Engineer: The target is the molybdopterin synthase sulfur carrier subunit from Actinomycetes: MAAPAVTVRYFAGARAAAGVDTETRTAGTLAELVEQVVAAHGERLERVLTACSFLVDGTQTRDRSLKLQPGVVVDVLPPFAGG

The starting design is a 75-residue minibinder: MKLISEKVEVDEEEGRITFQFQFEEDGKSIAAVLETDLNGKPVRAAFENLDEKLRKKAFKNAEKIAEEWVRKNLQ

A model of the two together, with the target as the first chain:
């Protein structure tokens, strides 16, 4: 089975750093996805991601080992108030 | 639906405004992000909790608040 295709949506500072609103990646875990987008978009995005929140199909996660299912949407959001 | 908190970030160079909302409805906390143009018109949105009814309600609330914010603060 090929690695799952997932959609990444970038908001606010992550959007500016990535230079795109949305894109498709093939990654099996959140950690793999993060590695791919950093490799593709560079150090500026890497720094921004340290402060971002991640939603995987609407559920916030801090677990980089989370397995991604085909067709999942990962939202990269600015840090929420207080955080 | 009740607005608990909001944070607004304007990016004039990109022509985008990002609204971060925390709403409450029926004991549920709803985190929402609405991205608009500089006139407050929605471009994209992201919602915690994918309940379709709550998502639609949160979007309508966020849209109204964003339009009012832009009118008061940028125009």
């Amino acid at each position: 089975m090929a690695a799952p295709a997932v959609t990444v949506r970038y908001f606010a500072g992550a959007r500016a750093a990535a230079g795109v609103d949305t894109e498709t990646r093939t990654a099996g875990t959140l950690a793999e996805l993060v590695e791919q987008v950093v490799a593709a978009h560079g150090e500026r995005l890497e720094r921004v991601l340290t402060a971002c929140s991640f939603l995987v199909d609407g559920t916030q996660t801090r677990d980089r080992s989370l397995k991604l299912q085909p067709g999942v949407v990962v939202d990269v959001l600015p840090p929420f108030a207080g955080g | 639906m009740k607005l608990i908190s909001e944070k607004v970030e304007v990016d004039e160079e990109e022509g985008r405004i990002t609204f971060q909302f925390q709403f409450e409805e029926d004991g549920k906390s709803i985190a929402a992000v609405l991205e608009t143009d500089l006139n407050g018109k929605p471009v994209r949105a992201a919602f915690e909790n994918l309940d379709e009814k709550l998502r639609k309600k949160a979007f309508k609330n966020a849209e109204k608040i964003a339009e009012e914010w832009v009118r008061k603060n940028l125009q």

Where do they meet?

Analyst: The binder's sheet covers target F11, L77, P78 and F80, with charged R9, R15, D21 and D75 nearby. Binder A45 and N49 make backbone hydrogen bonds to target R9 and G58. All structures and binding changes here come from computation, not measurement. Each design is compared with the best so far, the reference.

Engineer: Before I order S5D/A31S/V33L, does it hurt binding?

Analyst: No, it is predicted to help, and becomes the reference. On the binder's third strand, L33 keeps target F11 and trades L77 and F80 for P78, while S31 lets go of F80. Binder D5 and K7, on the first strand, now cover that ring. Shifted packing may explain the gain, but no substitution is isolated.

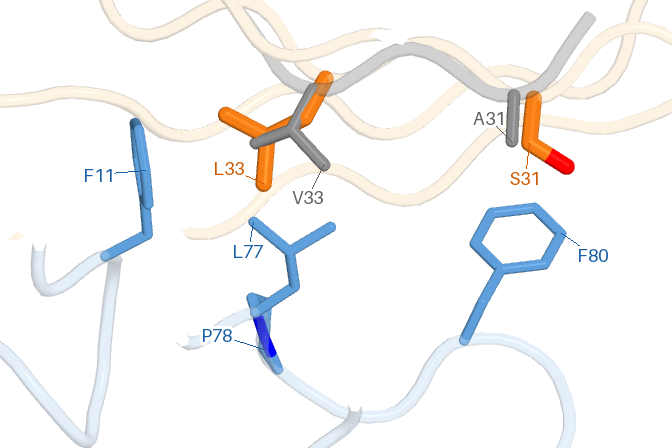
V33L and A31S near target F11, L77, P78 and F80, with old side chains gray, new ones orange and target residues blue. Throughout, dashed lines are the polar contacts of just the one model drawn; the discussion ignores those that don't recur across predictions.

Engineer: Would I regret ordering E6M/Q22R?

Analyst: No, modelled binding improves, making this the reference. Binder position 6 still only grazes target F80, and position 22 rests against it as before, so the contacts don't explain the gain.

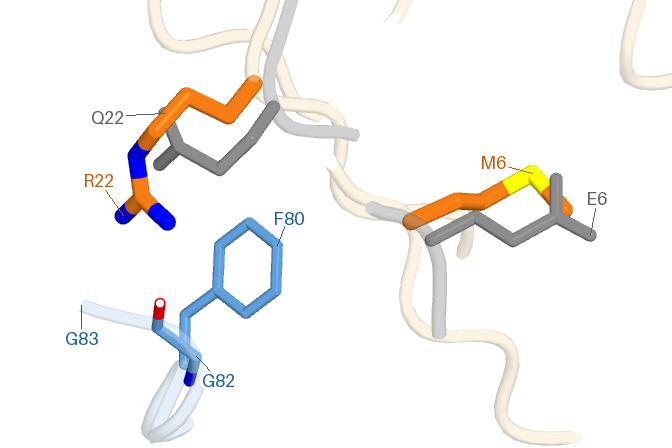
Q22R and E6M near target F80, G82 and G83.

Engineer: Does E35D/R44I lose affinity?

Analyst: Yes, predicted affinity falls sharply. Binder D35 preserves the salt bridge to target R15. On the fourth strand, I44 packs against target R9 and F11 but cannot replace arginine's hydrogen bonds to the Y10 and D21 backbone, a plausible cost.

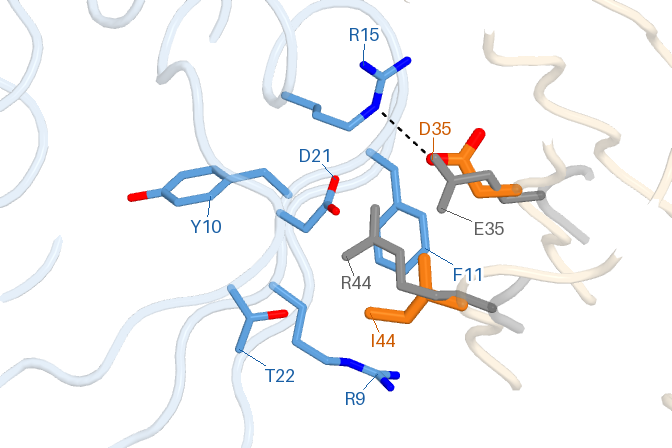
R44I and E35D near target R9, Y10, F11, R15 and D21.

Engineer: In a word or two, what happens with D5M/F21Y/L33K?

Analyst: Steep predicted decline. No reliable pose emerges, so the new contacts are unknown. Binder D5 and F21 lay by target F80, and L33 against F11 and P78. A lysine charge in that nonpolar patch is one suspect.

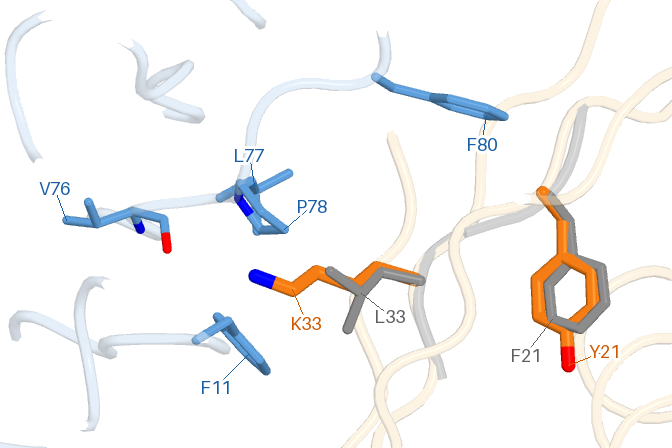
L33K and F21Y laid onto the earlier pose, near target F11, L77, P78 and F80.

Engineer: What consequence does E48P/F59L have?

Analyst: Computed binding strengthens, and this becomes the reference. Binder P48 packs on target L55 as glutamate did, while its neighbour N49 gains a hydrogen bond to the Q60 backbone and A46 moves from target F11 to L77. Proline may stiffen this loop. Helix position 59 has no lasting target contact either way, though it could contribute indirectly.

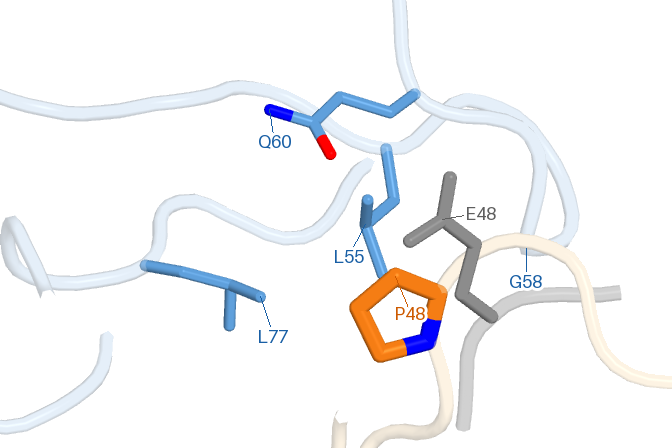
E48P near target L55, G58, Q60 and L77.

Engineer: What does E14D/A46R do to affinity?

Analyst: It greatly reduces it in the prediction. Binder D14 keeps its salt bridge to target R15 but loses the packing. R46 leaves target L77 and pairs with D75, close to positively charged R9. Binder A45 loses its backbone bond to R9, suggesting that the long side chain displaces the strand.

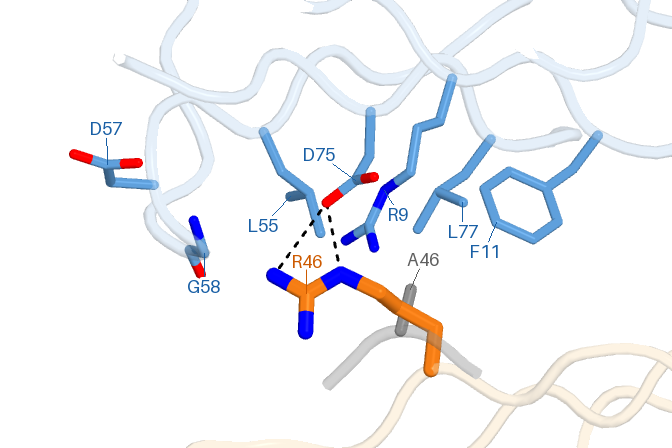
A46R near target R9, F11, L55, D75 and L77.

Engineer: Before T18V/A46Y goes on order, does it hurt binding?

Analyst: Yes, predicted binding suffers badly. Binder V18 still touches target A12. Y46 adds packing on target F11, L55 and D75, and hydrogen-bonds to D75. Yet binder A45 again loses its bond to target R9, as does Q20 to P78. Extra bulk may cost more than its contacts repay.

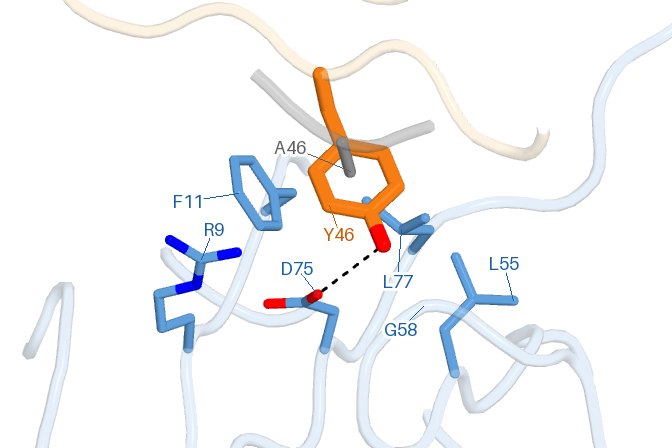
A46Y near target R9, F11, L55, D75 and L77.

Engineer: Is E35F/N49L one I'd regret?

Analyst: Probably; computed binding is much worse, with no dependable pose. Phenylalanine cannot form binder E35's salt bridge to target R15, and leucine lacks the amide with which N49 presumably holds the Q60 backbone. Either could matter.

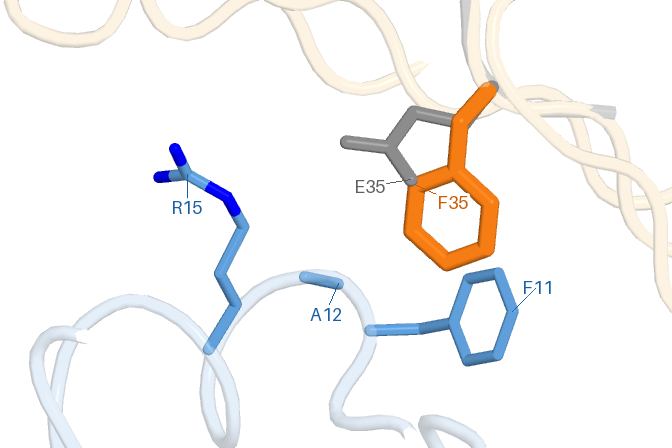
E35F laid onto the earlier pose, near target F11, A12 and R15.

Engineer: Does P48M/N49L give up affinity?

Analyst: Yes, modelled affinity drops. Binder M48 packs on target Q60 instead of L55. L49 keeps the backbone bond to target G58 but loses the bond to Q60. The pose survives N49L here, which hints that E35F mattered in the previous design.

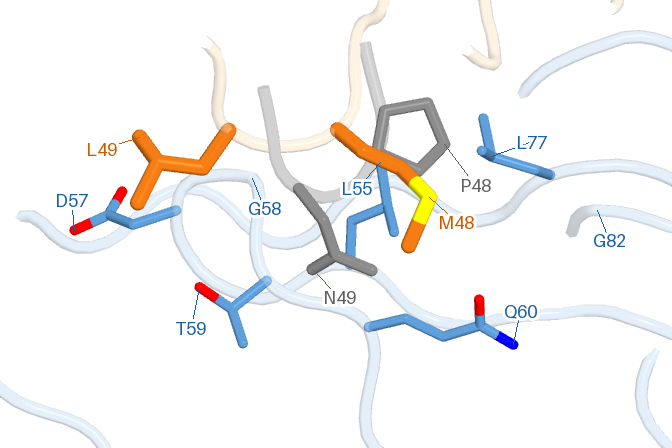
P48M and N49L near target L55, G58 and Q60.

Engineer: Can you sum up F21H/R44F/A45N briefly?

Analyst: A large predicted decline. Binder position 21 still only brushes target F80, and N45 retains the backbone bond to R9. F44 packs on target F11 and D21 but, like isoleucine, loses both hydrogen bonds. Packing alone seems insufficient there.

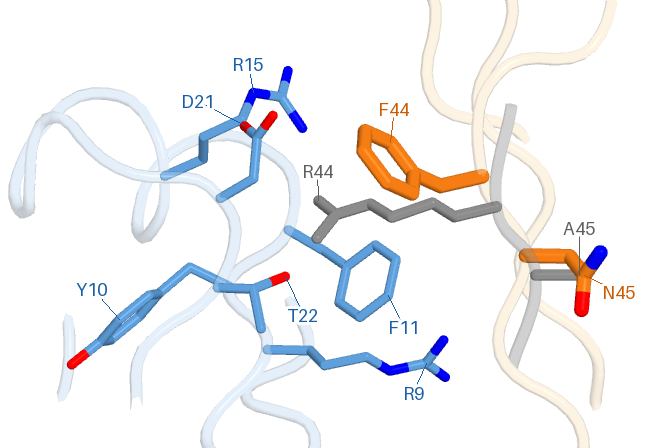
R44F and A45N near target R9, Y10, F11 and D21.

Engineer: How does T18E/L33Q affect binding?

Analyst: It is expected to become much weaker. Binder E18 keeps target A12 and adds a salt bridge to R15, while Q33 touches F11, L77 and P78. No contact loss explains this, but burying a polar amide among nonpolar residues may be costly, as suspected for L33K.

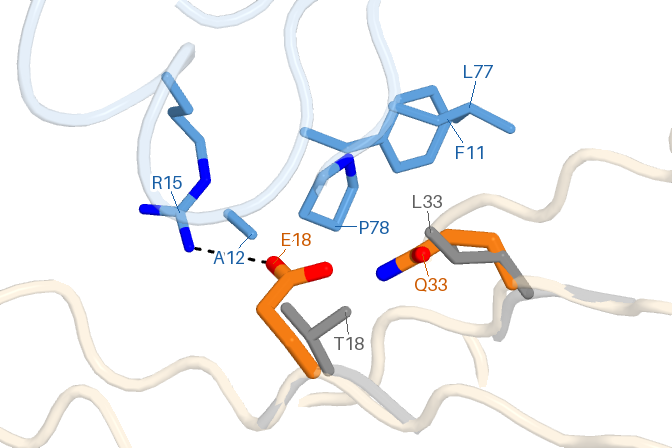
L33Q and T18E near target F11, A12, R15, L77 and P78.

Engineer: What does R16E/P48F do to affinity?

Analyst: It lowers predicted affinity greatly. On the second strand, binder E16 pairs with target R15 but gives up arginine's salt bridge to D21, and binder E14 loses its own bridge to R15. F48 reaches target L55 and L77, yet lacks proline's backbone constraint. Either change could be responsible.

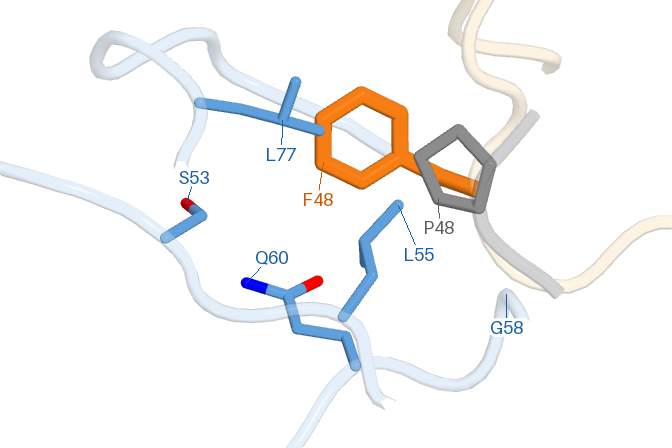
P48F near target L55, G58, Q60 and L77.

Engineer: Before I order R44T/P48S, does it harm binding?

Analyst: Yes, considerably, in the prediction. Binder T44 keeps target F11 and hydrogen-bonds to R9, but no longer reaches Y10 or D21. S48 leaves target L55, and binder N49 loses Q60. Both regions appear to loosen.

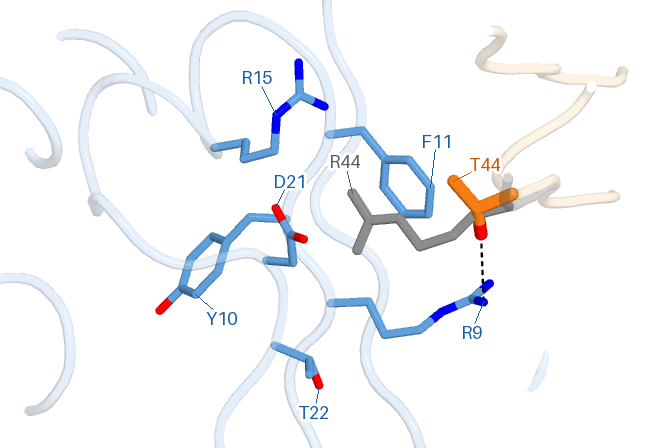
R44T near target R9, Y10, F11 and D21.

Engineer: Would I regret R44K/A46E?

Analyst: Probably; modelled binding gets far worse. Binder K44 keeps the bond to target Y10 and exchanges the D21 backbone bond for a salt bridge. E46 pairs with target R9 but lies against negatively charged D75. Binder D5 and K7 also slip off target F80. Crowding at 46 may contribute, so lysine itself remains unjudged.

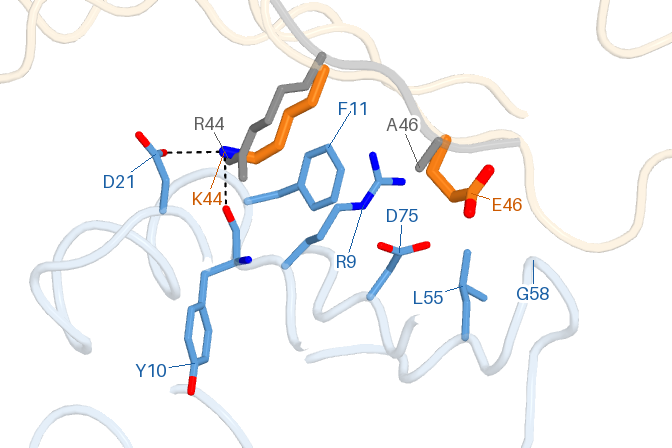
R44K and A46E near target R9, Y10, D21 and D75.

Engineer: Does E35Q/A45V/F47M lose affinity?

Analyst: Yes, a great deal, as computed. Binder V45 keeps its backbone bond to target R9, and position 47 stays marginal beside L55 and G58. Neutral Q35 loses the R15 salt bridge, a likely contributor, and binder N49 switches from target Q60 to D57.

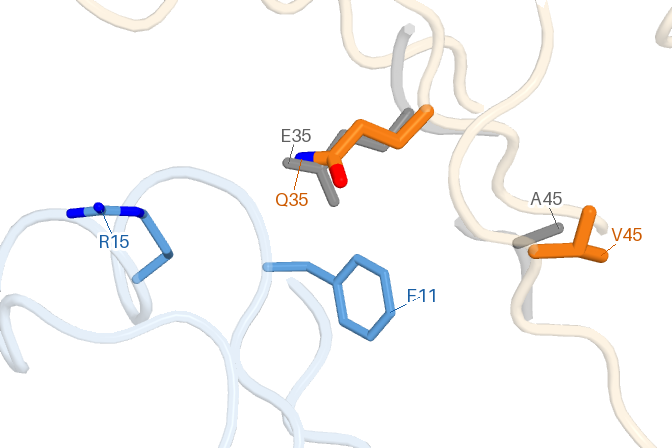
E35Q and A45V near target F11 and R15.

Engineer: And the short verdict on E35G/F47Y?

Analyst: Severe predicted decline, without a trustworthy pose. Glycine removes the binder's acid facing target R15 and may destabilize the strand. Binder F47 had little target contact, but tyrosine could still disturb its loop.

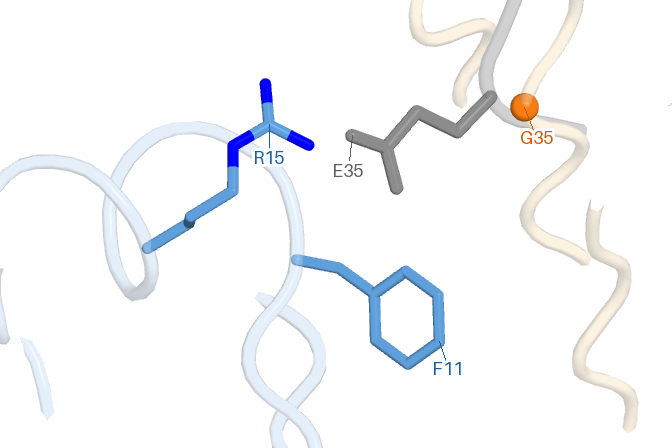
E35G laid onto the earlier pose, near target F11 and R15.

Engineer: What follows from K7A/R16K/F21Q?

Analyst: Weaker predicted binding. Binder A7 still touches target F80, and Q21 still skims it. K16 stays against target R15 but loses the D21 salt bridge, while binder E14 loses its bridge to R15. As with R16E, this charged network seems to unravel.

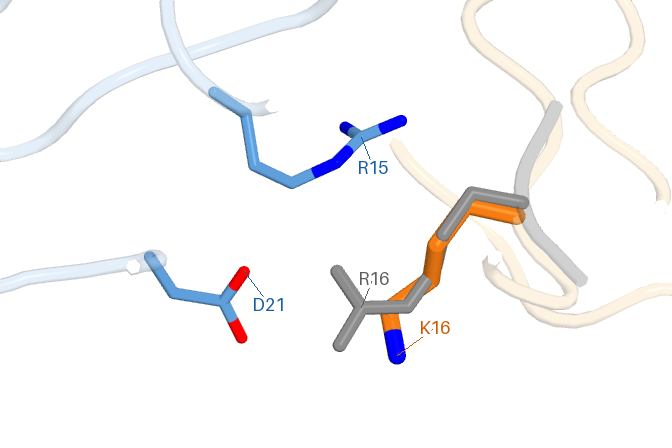
R16K near target R15 and D21.

Engineer: Which design comes out best?

Analyst: The one carrying S5D/E6M/Q22R/A31S/V33L/E48P/F59L, with a confidently modelled interface and far better predicted binding than the start: MKLIDMKVEVDEEEGRITFQFRFEEDGKSISALLETDLNGKPVRAAFPNLDEKLRKKALKNAEKIAEEWVRKNLQ

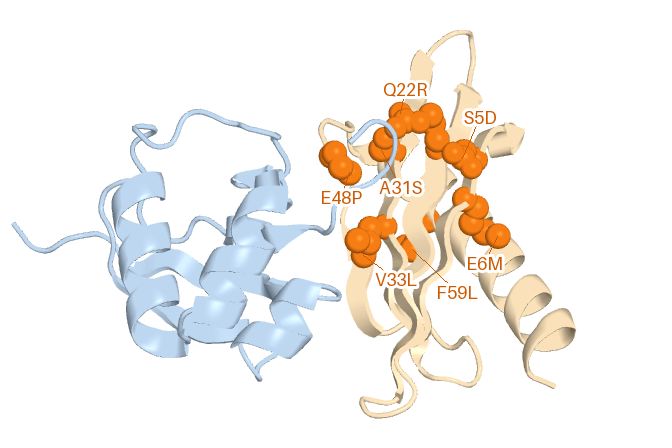
The final complex, target pale blue and binder pale orange, with side chains that differ from the start as orange spheres.

Engineer: What does this target want from a binder?

Analyst: Substitutions come in groups, so single-position preferences are inferences. The predictions favor nonpolar leucine at binder 33 against target F11 and P78, with binder D5, K7 and Q20 around target F80. They favor arginine at binder 44 for the target's Y10 and D21 backbone, arginine at 16 for D21, and glutamates at 14 and 35 for R15.

On the binder's fourth strand and following loop, they favor A45's backbone bond to target R9, a small alanine at 46 against L77, proline at 48 against L55, and asparagine at 49 for G58 and Q60. They disfavor polar residues at 33, bulk at 46, losing the charge at 35, and trading R44's hydrogen bonds for packing.